# Designing a Nanobody Against an Acyl Dehydratase: A Worked Example

The target is an acyl dehydratase from *Stappia* sp., and the binder is a nanobody, a single antibody domain that makes most of its contacts through three loops, CDR1, CDR2 and CDR3. The site poses a mixed chemical problem. At its centre lies a nonpolar surface: Pro55, Ala58, Leu59 and Ala62 from helices, with the aromatic Trp92 from a strand. Beside it runs a strand segment from Thr9 to Glu13, which offers backbone groups as well as side chains. Around these sit charged residues, among them Glu13, Arg63, Glu87, Lys89 and Glu99. A binder must cover the greasy centre, fit closely against the strand and come to terms with the charges.

Both the structures and the changes in binding described here are computed, by a model that scores predicted interfaces; none has been measured.

Target sequence: MTKPGTDWTPLGETRLDTGFARVSQFARALGQEERNAVPATFAATILSDPALTGPVLALAQARGAAVVHQAQEFRYHRDLKPDMRYEVKLEWLQEPGREDRVAVRGLVRDETGDLLQEFRADIVFFENRGTHDGTGAQG

Starting nanobody: QVQLVESGGGLVQPGGSLRLSCAASRSLSDFFIVGWYRQAPGKERESVASHGINDFIAYADSVKGRFTISRDNAKNTVYLQMNSLKPEDTAVYYCTTISLRSLRRSWGQGTQVTVSS

Predicted starting complex, target first:
């Protein structure tokens, strides 16, 4: 037995909205003008979704640690179409024996359940406590 | 070290209900994630339900609308209410936690759920 699907823990779900407003905002942030297609990297906007960032930041806070986004990987099986609302499942993985890191993945599916895109983000926690322990309710 | 003790498993007919309990030896506030996994004979262990920090809740597609995870912080107990049970739900169900500070995962010993007519 490798580490089967039981290693990935569901974090939640969100949506990836490819409506014109959302896609145009993304294109402008990249310094591009959006026209007739969803940019290939549009699913990267999920990395800033509170459904993902909330748990990561809470974990960092509890550990008194800085967060480093060490790596990410995207796999593109099919293009995203404009004016759609795609389901995104978010999952979390603790690497066995690695207490300083986690992985998060997102699975973007269409309404038939076909996997369109997926990503993995590897996050490392550094306990670099240069600050005093005088903030918050500490015992 | 976290100890997790499951209870509430058993034999039930299709359409029936069971409530699983998992008593933890530590405060539930110590965990990044608490949840339930299951493993049927000859199959991969799979996540069933997760209750994360900041109250994120997630379910496997196969159990959505039928299963409900909850927790009682005063009793350090996590629950899985299982309704409309199907033979496909037959498995050993494991309580699991991930420590907030260490990121270590802990497992209970599991409780058998059998759905059969």

Residues are numbered sequentially along each chain as shown, so the nanobody numbers do not follow a standard antibody scheme.

In the starting model, the binder's Phe32 (CDR1) packs on the target's Pro55, Leu59 and Trp92. Its Ile53 and Phe56 (CDR2) cover parts of the helical surface, while Ile98, Leu100 and Leu103 (CDR3) add more nonpolar contact. At the charged edge, framework residues Asp61 and Lys64 form salt bridges with the target's Lys89 and Glu13. This design is the first baseline. Each mutant below is compared with the baseline of the moment, and replaces it only if predicted to be better.

## 1. I53K

The first swap places lysine at binder position 53, in CDR2. Flag on I53K: possible affinity loss, a plain one by prediction. The baseline stays as it is.

In the baseline, Ile53 packs on the target's Pro55 and Ala58, a nonpolar side chain against a nonpolar surface. For the lysine mutant the model settles on no reliable pose, so there are no new contacts to compare. A likely reason for the loss is that a long, charged side chain is poorly suited to this greasy patch.

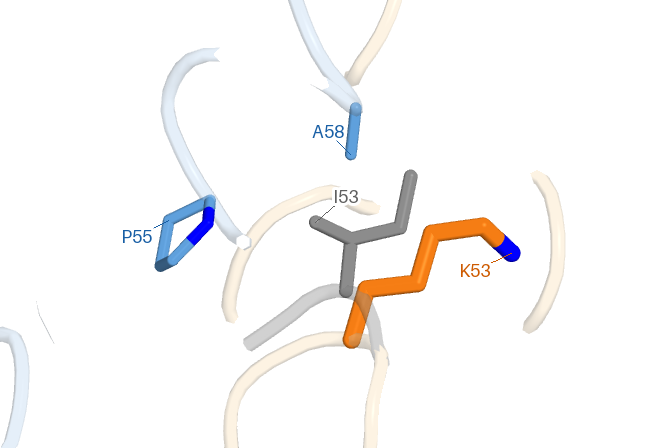
Close-up of I53K, with the old side chain in gray, the new one in orange and the target's Pro55 and Ala58 in blue. These views use one predicted model apiece and draw its polar contacts as dashes; the text follows the consensus of the predictions, so the two can differ.

## 2. L103E

This swap puts glutamate at position 103, in CDR3. The predicted outcome of L103E for engagement of the target is a loss, again a plain one, and the baseline is kept.

Leu103 packs on the target's Leu59, Trp92 and Gln94. With glutamate in its place, the predicted pose is too uncertain to show what replaces those contacts. The swap exchanges a nonpolar side chain for a negatively charged one, which probably sits badly against Leu59 and Trp92.

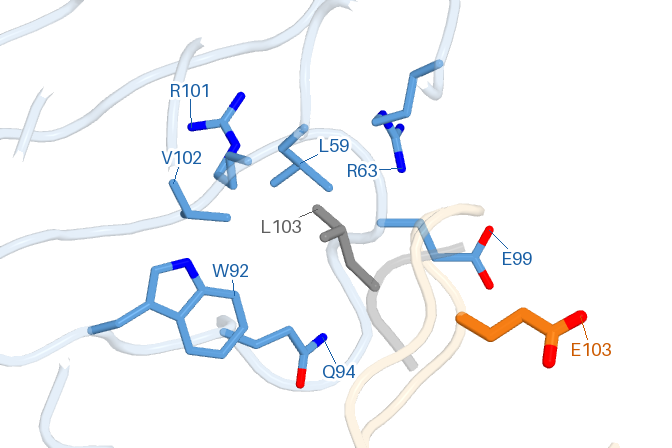
Close-up of L103E laid onto the earlier design's pose, with nearby target residues including Leu59, Trp92, Gln94 and Glu99.

## 3. I57P

Here proline replaces isoleucine at position 57, in CDR2. With I57P, the binder is predicted to hold the target more firmly, by a plain margin. The swap is carried forward, and the design with Pro57 becomes the new baseline.

Position 57 itself has little to do with the target: Ile57 only grazes Gly12, and Pro57 only grazes Glu13. The visible changes lie nearby. The binder's Asn54 gains a hydrogen bond to the backbone of Pro50, Tyr59 gains one from its own backbone to Glu13, and Ala58 now packs on Glu13 instead of Pro10. These shifts accompany the predicted gain, but they do not establish its cause.

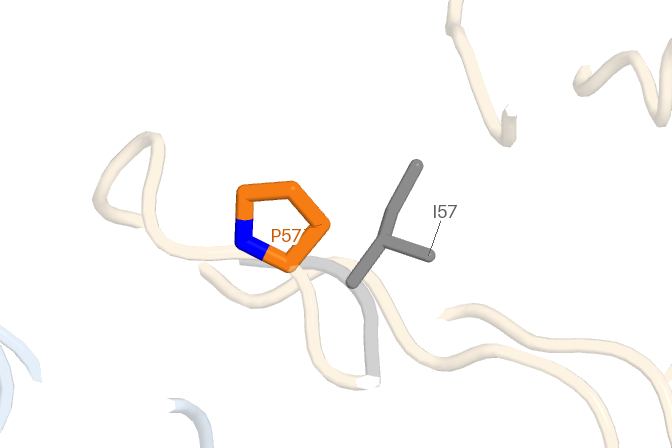
Close-up of I57P, where no target residue is close enough to be drawn.

## 4. D55G

The next swap removes a side chain, turning Asp55 in CDR2 into glycine. Variant D55G -> predicted affinity gain, and a large one. Gly55 joins Pro57 in the baseline.

Asp55 has no steady contact with the target. Gly55 comes lightly against Pro50, Ala51 and Pro55 of the target. Elsewhere, Ser50 now packs on Pro10, and Gly52 forms a backbone-to-backbone hydrogen bond with Leu11. Two hydrogen bonds disappear: Asn54 to the backbone of Pro50, and the Tyr59 backbone to Glu13. Since hydrogen bonds are both won and lost, counting them does not explain the result. Plausibly, the smaller residue lets the loop sit better against the helical surface.

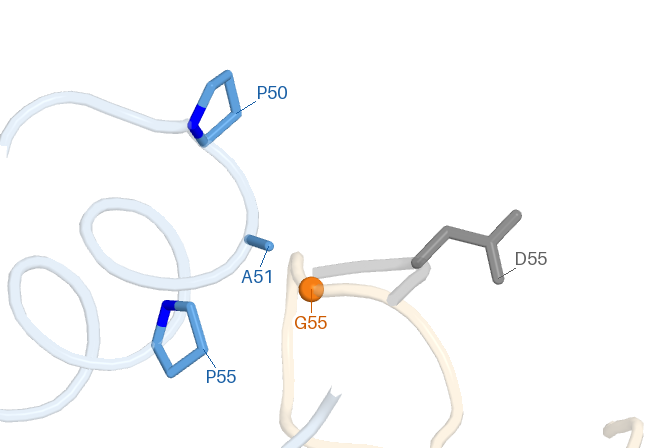
Close-up of D55G with the old binder laid onto the new pose, showing the target's Pro50, Ala51 and Pro55.

## 5. L103Y

This mutant returns to position 103 in CDR3, now with tyrosine. L103Y and its predicted consequence for complex formation with the target: a loss, and a large one. Leu103 remains in the baseline.

In the current baseline, Leu103 packs on Trp92 and Gln94. Tyr103 packs on Leu59, Arg63 and Gln94 and adds a hydrogen bond to Arg63. Ser50 and Arg105 of the binder also gain hydrogen bonds, to the backbone of Pro10 and to Thr9, while Leu100 loses the one from its backbone to Arg63. The list of contacts looks richer, so it does not explain the loss. One possibility is that tyrosine is simply too large or too polar for a place that leucine fills well.

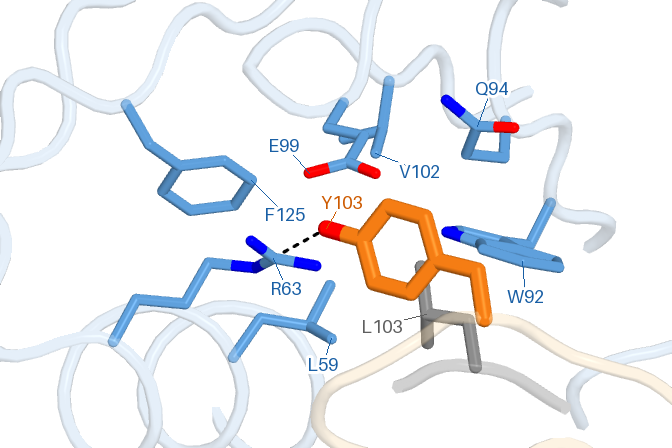
Close-up of L103Y, with target residues including Leu59, Arg63, Trp92 and Gln94.

## 6. G55N

Asparagine now takes the place of Gly55 in CDR2. Flag on G55N: possible affinity loss, predicted to be large. The baseline keeps its glycine.

Gly55 touches Pro50, Ala51 and Pro55 only lightly. Asn55 makes more of the site: it packs on Ala51 and Pro55, and its side chain hydrogen-bonds to the backbone of Leu11 and Ala51. In the same model, Gly52 loses its backbone-to-backbone hydrogen bond with Leu11. The new contacts evidently do not pay for themselves in the prediction. The added bulk may be the problem, which would agree with the gain seen when Asp55 was trimmed to glycine.

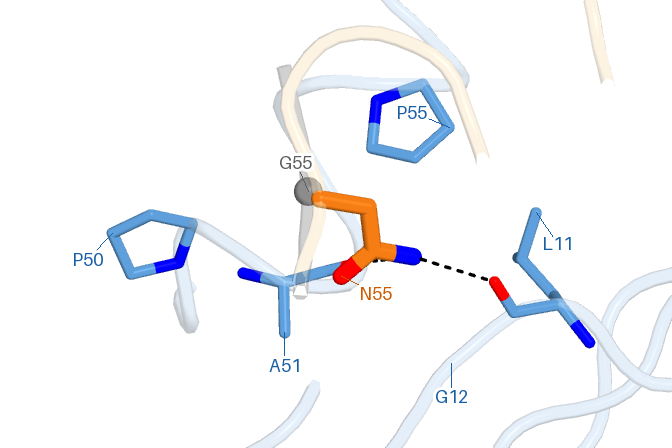
Close-up of G55N, with the target's Leu11, Gly12, Pro50, Ala51 and Pro55.

## 7. F32I

In CDR1, isoleucine replaces Phe32. The predicted outcome of F32I for engagement of the target is a large loss, and the baseline is unchanged.

Phe32 packs on four target residues: Leu11, Pro55, Leu59 and Trp92. It therefore spans the strand and the helical surface. With Ile32 the model gives no dependable pose, and the fate of those contacts cannot be read. Isoleucine is also nonpolar, so greasiness alone seems not to be enough; the larger, aromatic side chain of phenylalanine probably matters here.

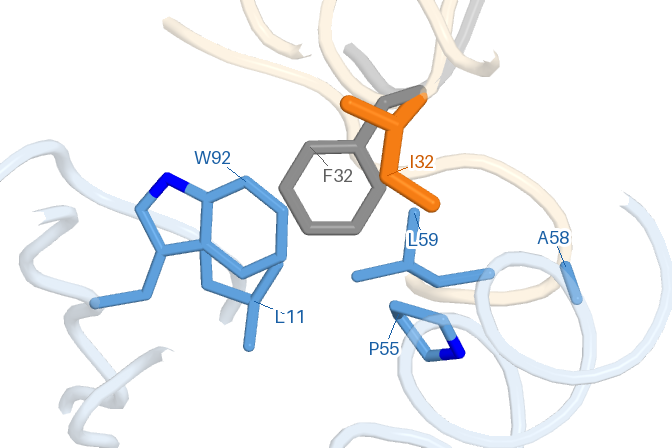
Close-up of F32I, with the target's Leu11, Pro55, Ala58, Leu59 and Trp92.

## 8. A58L

This swap enlarges Ala58, at the end of CDR2 that faces the target's strand. With A58L, the binder is predicted to hold the target much less firmly. Ala58 stays in the baseline.

The alanine packs on Gly12 and Glu13 of the target. The leucine mutant yields no pose firm enough to interpret, so the new contacts are unknown. The two side chains are both nonpolar and differ mainly in size, which suggests that there is little room for a larger group beside this strand.

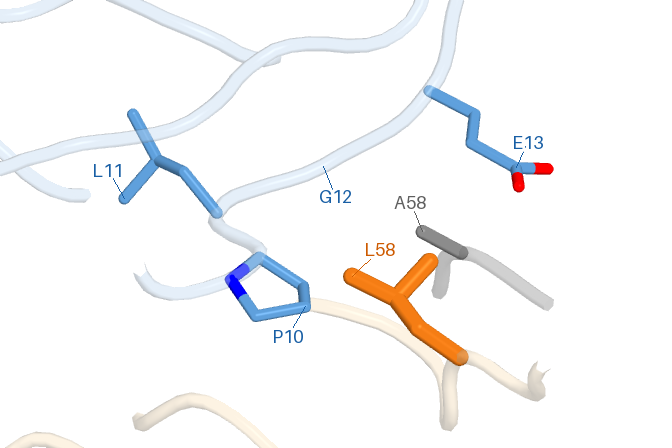
Close-up of A58L, with the target's Pro10, Leu11, Gly12 and Glu13.

## 9. Y59M

Next door, methionine replaces Tyr59 in CDR2. Variant Y59M -> predicted affinity parity. As there is no clear improvement, the baseline keeps tyrosine.

Before the swap, residue 59 contacts the target through a hydrogen bond from its backbone to Lys89. Afterwards, Met59 makes the same backbone hydrogen bond. Because this contact does not depend on the side chain, it is reasonable that exchanging an aromatic side chain for a flexible nonpolar one changes little.

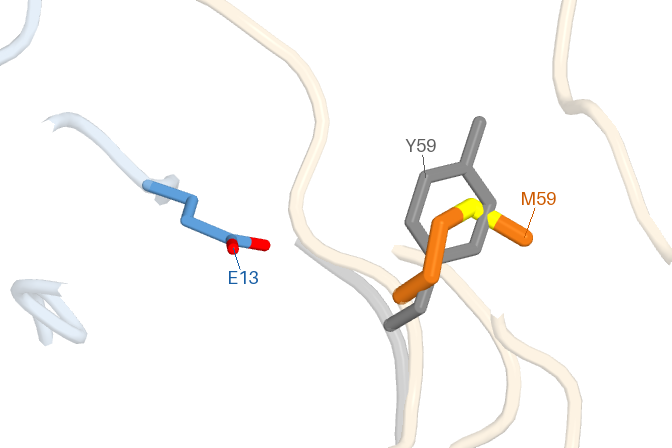
Close-up of Y59M, with the target's Glu13.

## 10. G52P

Proline now replaces Gly52, in CDR2. G52P and its predicted consequence for complex formation with the target: a gain, of plain size. The swap is accepted, and the baseline now carries Pro52, Gly55 and Pro57.

Gly52 meets the target through a backbone-to-backbone hydrogen bond with Leu11. Pro52 gives up that bond and packs instead on Leu11, Gly12 and Pro55. Glycine has no side chain to offer, whereas proline brings a compact nonpolar one, and the added packing probably more than repays the lost hydrogen bond.

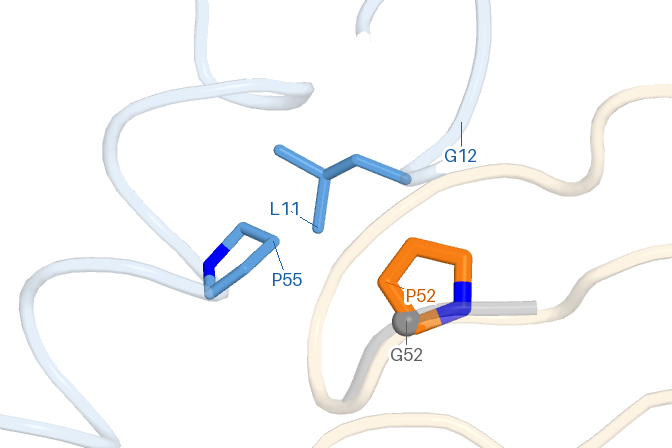
Close-up of G52P, with the target's Leu11, Gly12 and Pro55.

## 11. F32T

Position 32 in CDR1 is tried again, this time with threonine. Flag on F32T: possible affinity loss, predicted to be large. Phe32 is retained.

The phenylalanine still packs on Leu11, Pro55, Leu59 and Trp92 of the target. For Thr32 there is no trustworthy pose to set beside it. Threonine is smaller and more polar and has no aromatic ring, so it is unlikely to cover the same nonpolar surface. Together with F32I, this result points to a need for a large aromatic side chain.

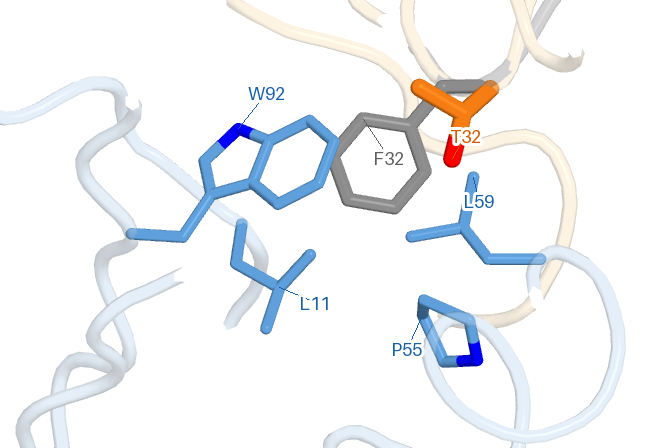
Close-up of F32T, with the target's Leu11, Pro55, Leu59 and Trp92.

## 12. L28I

In CDR1, isoleucine replaces Leu28. The predicted outcome of L28I for engagement of the target is no real change, and the baseline stands.

Neither Leu28 nor Ile28 makes a steady contact with the target. The one recorded difference is at a distance in the sequence, where Ala58 no longer packs on Glu13, and it brings no clear penalty. A swap between two nonpolar side chains of equal size, away from the interface, would be expected to matter little.

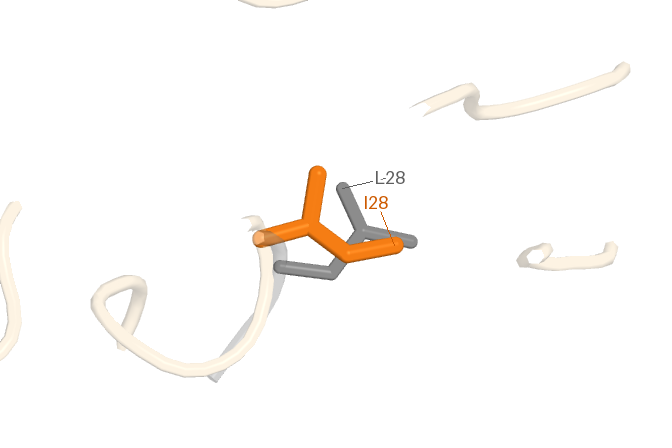
Close-up of L28I, where no target residue is close enough to be drawn.

## 13. S99D

Aspartate replaces Ser99 in CDR3, adding a negative charge. With S99D, the binder is predicted to hold the target about as firmly as before. The baseline keeps serine.

Residue 99 has no steady target contact in either form. Arg101 of the binder gains packing on Ala62, but this does not translate into a clear benefit. The new charge apparently finds no partner on the target, nor any serious conflict.

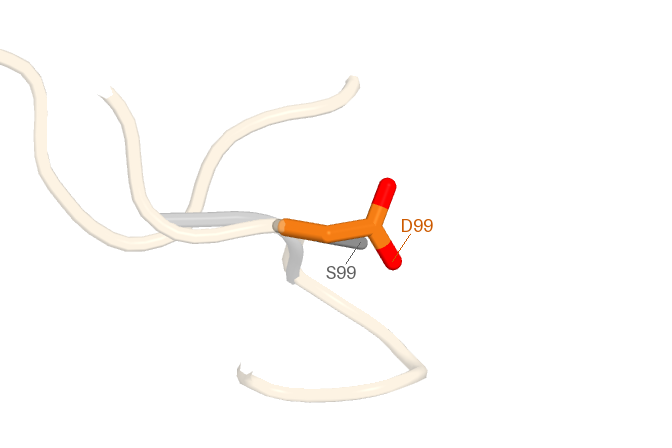
Close-up of S99D, where no target residue is close enough to be drawn.

## 14. I53F

The series comes back to position 53 in CDR2, with phenylalanine for isoleucine. Variant I53F -> predicted affinity loss, of plain size. Ile53 remains in place.

Ile53 packs on Ala58 of the target, and so does Phe53. The contacts are the same and do not explain the drop. Since phenylalanine is nonpolar too, its greater size is a possible cause. Lysine, the other residue tried here, is also longer than isoleucine, though it brings a charge as well.

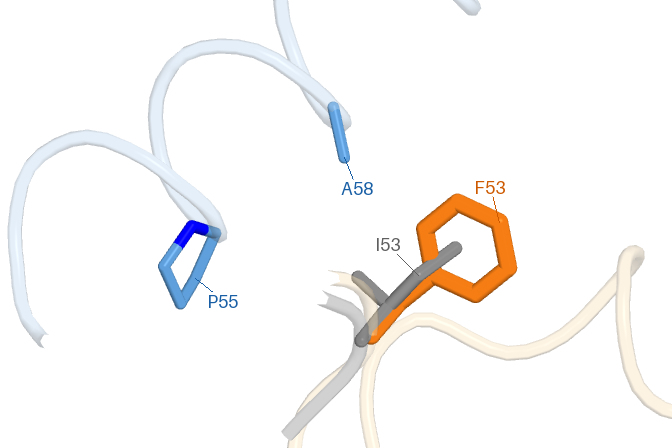
Close-up of I53F, with the target's Pro55 and Ala58.

## 15. G55R

Arginine replaces Gly55 in CDR2. G55R and its predicted consequence for complex formation with the target: a large loss. The baseline keeps its glycine.

Gly55 lies lightly against Ala51 and Pro55. The arginine mutant has no pose clear enough to show where the long side chain goes. Aspartate, asparagine and arginine differ in charge, yet each is predicted to be worse than glycine at this position. Size is what they share, so bulk is the simplest explanation.

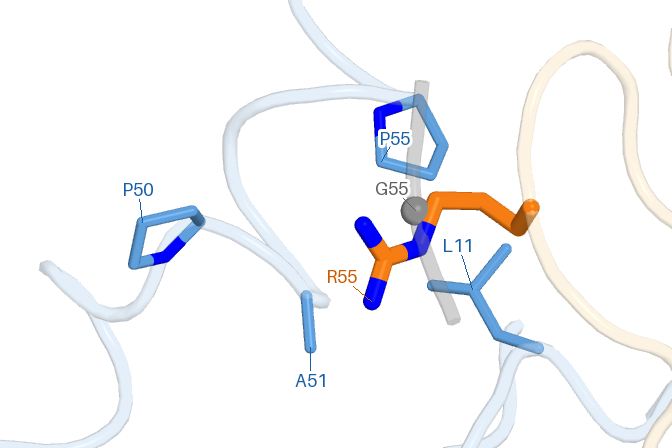
Close-up of G55R, with the target's Leu11, Pro50, Ala51 and Pro55.

## The best design

The best design overall is the baseline reached with G52P. It combines I57P, D55G and G52P, all in CDR2, and is predicted to bind far better than the starting nanobody. Its modelled interface is confident, but whether it binds in reality is unknown.

Final nanobody: QVQLVESGGGLVQPGGSLRLSCAASRSLSDFFIVGWYRQAPGKERESVASHPINGFPAYADSVKGRFTISRDNAKNTVYLQMNSLKPEDTAVYYCTTISLRSLRRSWGQGTQVTVSS

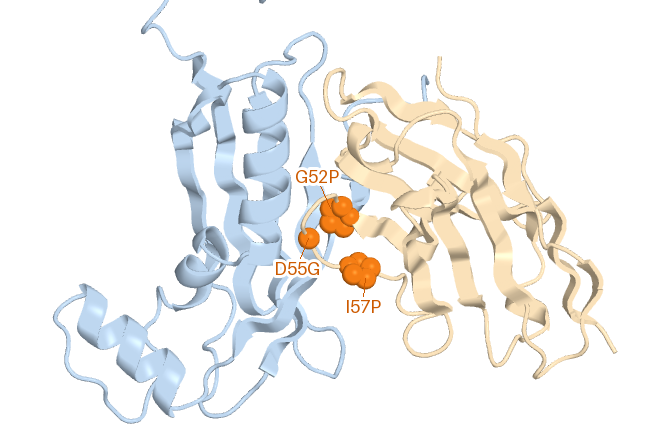
The whole final complex, with the target in pale blue, the binder in pale orange and the side chains that differ from the start as orange spheres.

## What this target wants from a binder

The predictions favor a binder that covers the nonpolar centre with well-sized greasy side chains. Position 32 carries much of this work and appears to need phenylalanine, since both isoleucine and threonine are predicted to cost a great deal. Position 103 favors leucine over glutamate or tyrosine, even though tyrosine gains contacts. Position 53 favors isoleucine; neither a charged lysine nor a larger phenylalanine serves as well.

Where CDR2 meets the strand and the neighbouring helix, the predictions favor compact residues. Glycine is best of the four residues seen at position 55, and alanine is preferred to leucine at 58. Proline helps at 52, probably by packing on Leu11, Gly12 and Pro55. It also helps at 57, though the contacts there leave the reason open.

The charged edge is met in the final model by Asp61, which pairs with Lys89, and Lys64, which pairs with Glu13 and Glu87. No swap tests these residues, so keeping them is a sensible precaution rather than a demonstrated need. Positions 28, 59 and 99 tolerate the single swap tried at each.

The main things to avoid are charge against the nonpolar centre and extra bulk where the loop lies close to the target. A further caution comes from G55N and L103Y: a new hydrogen bond is no guarantee of a better predicted binder if the side chain that makes it fits poorly.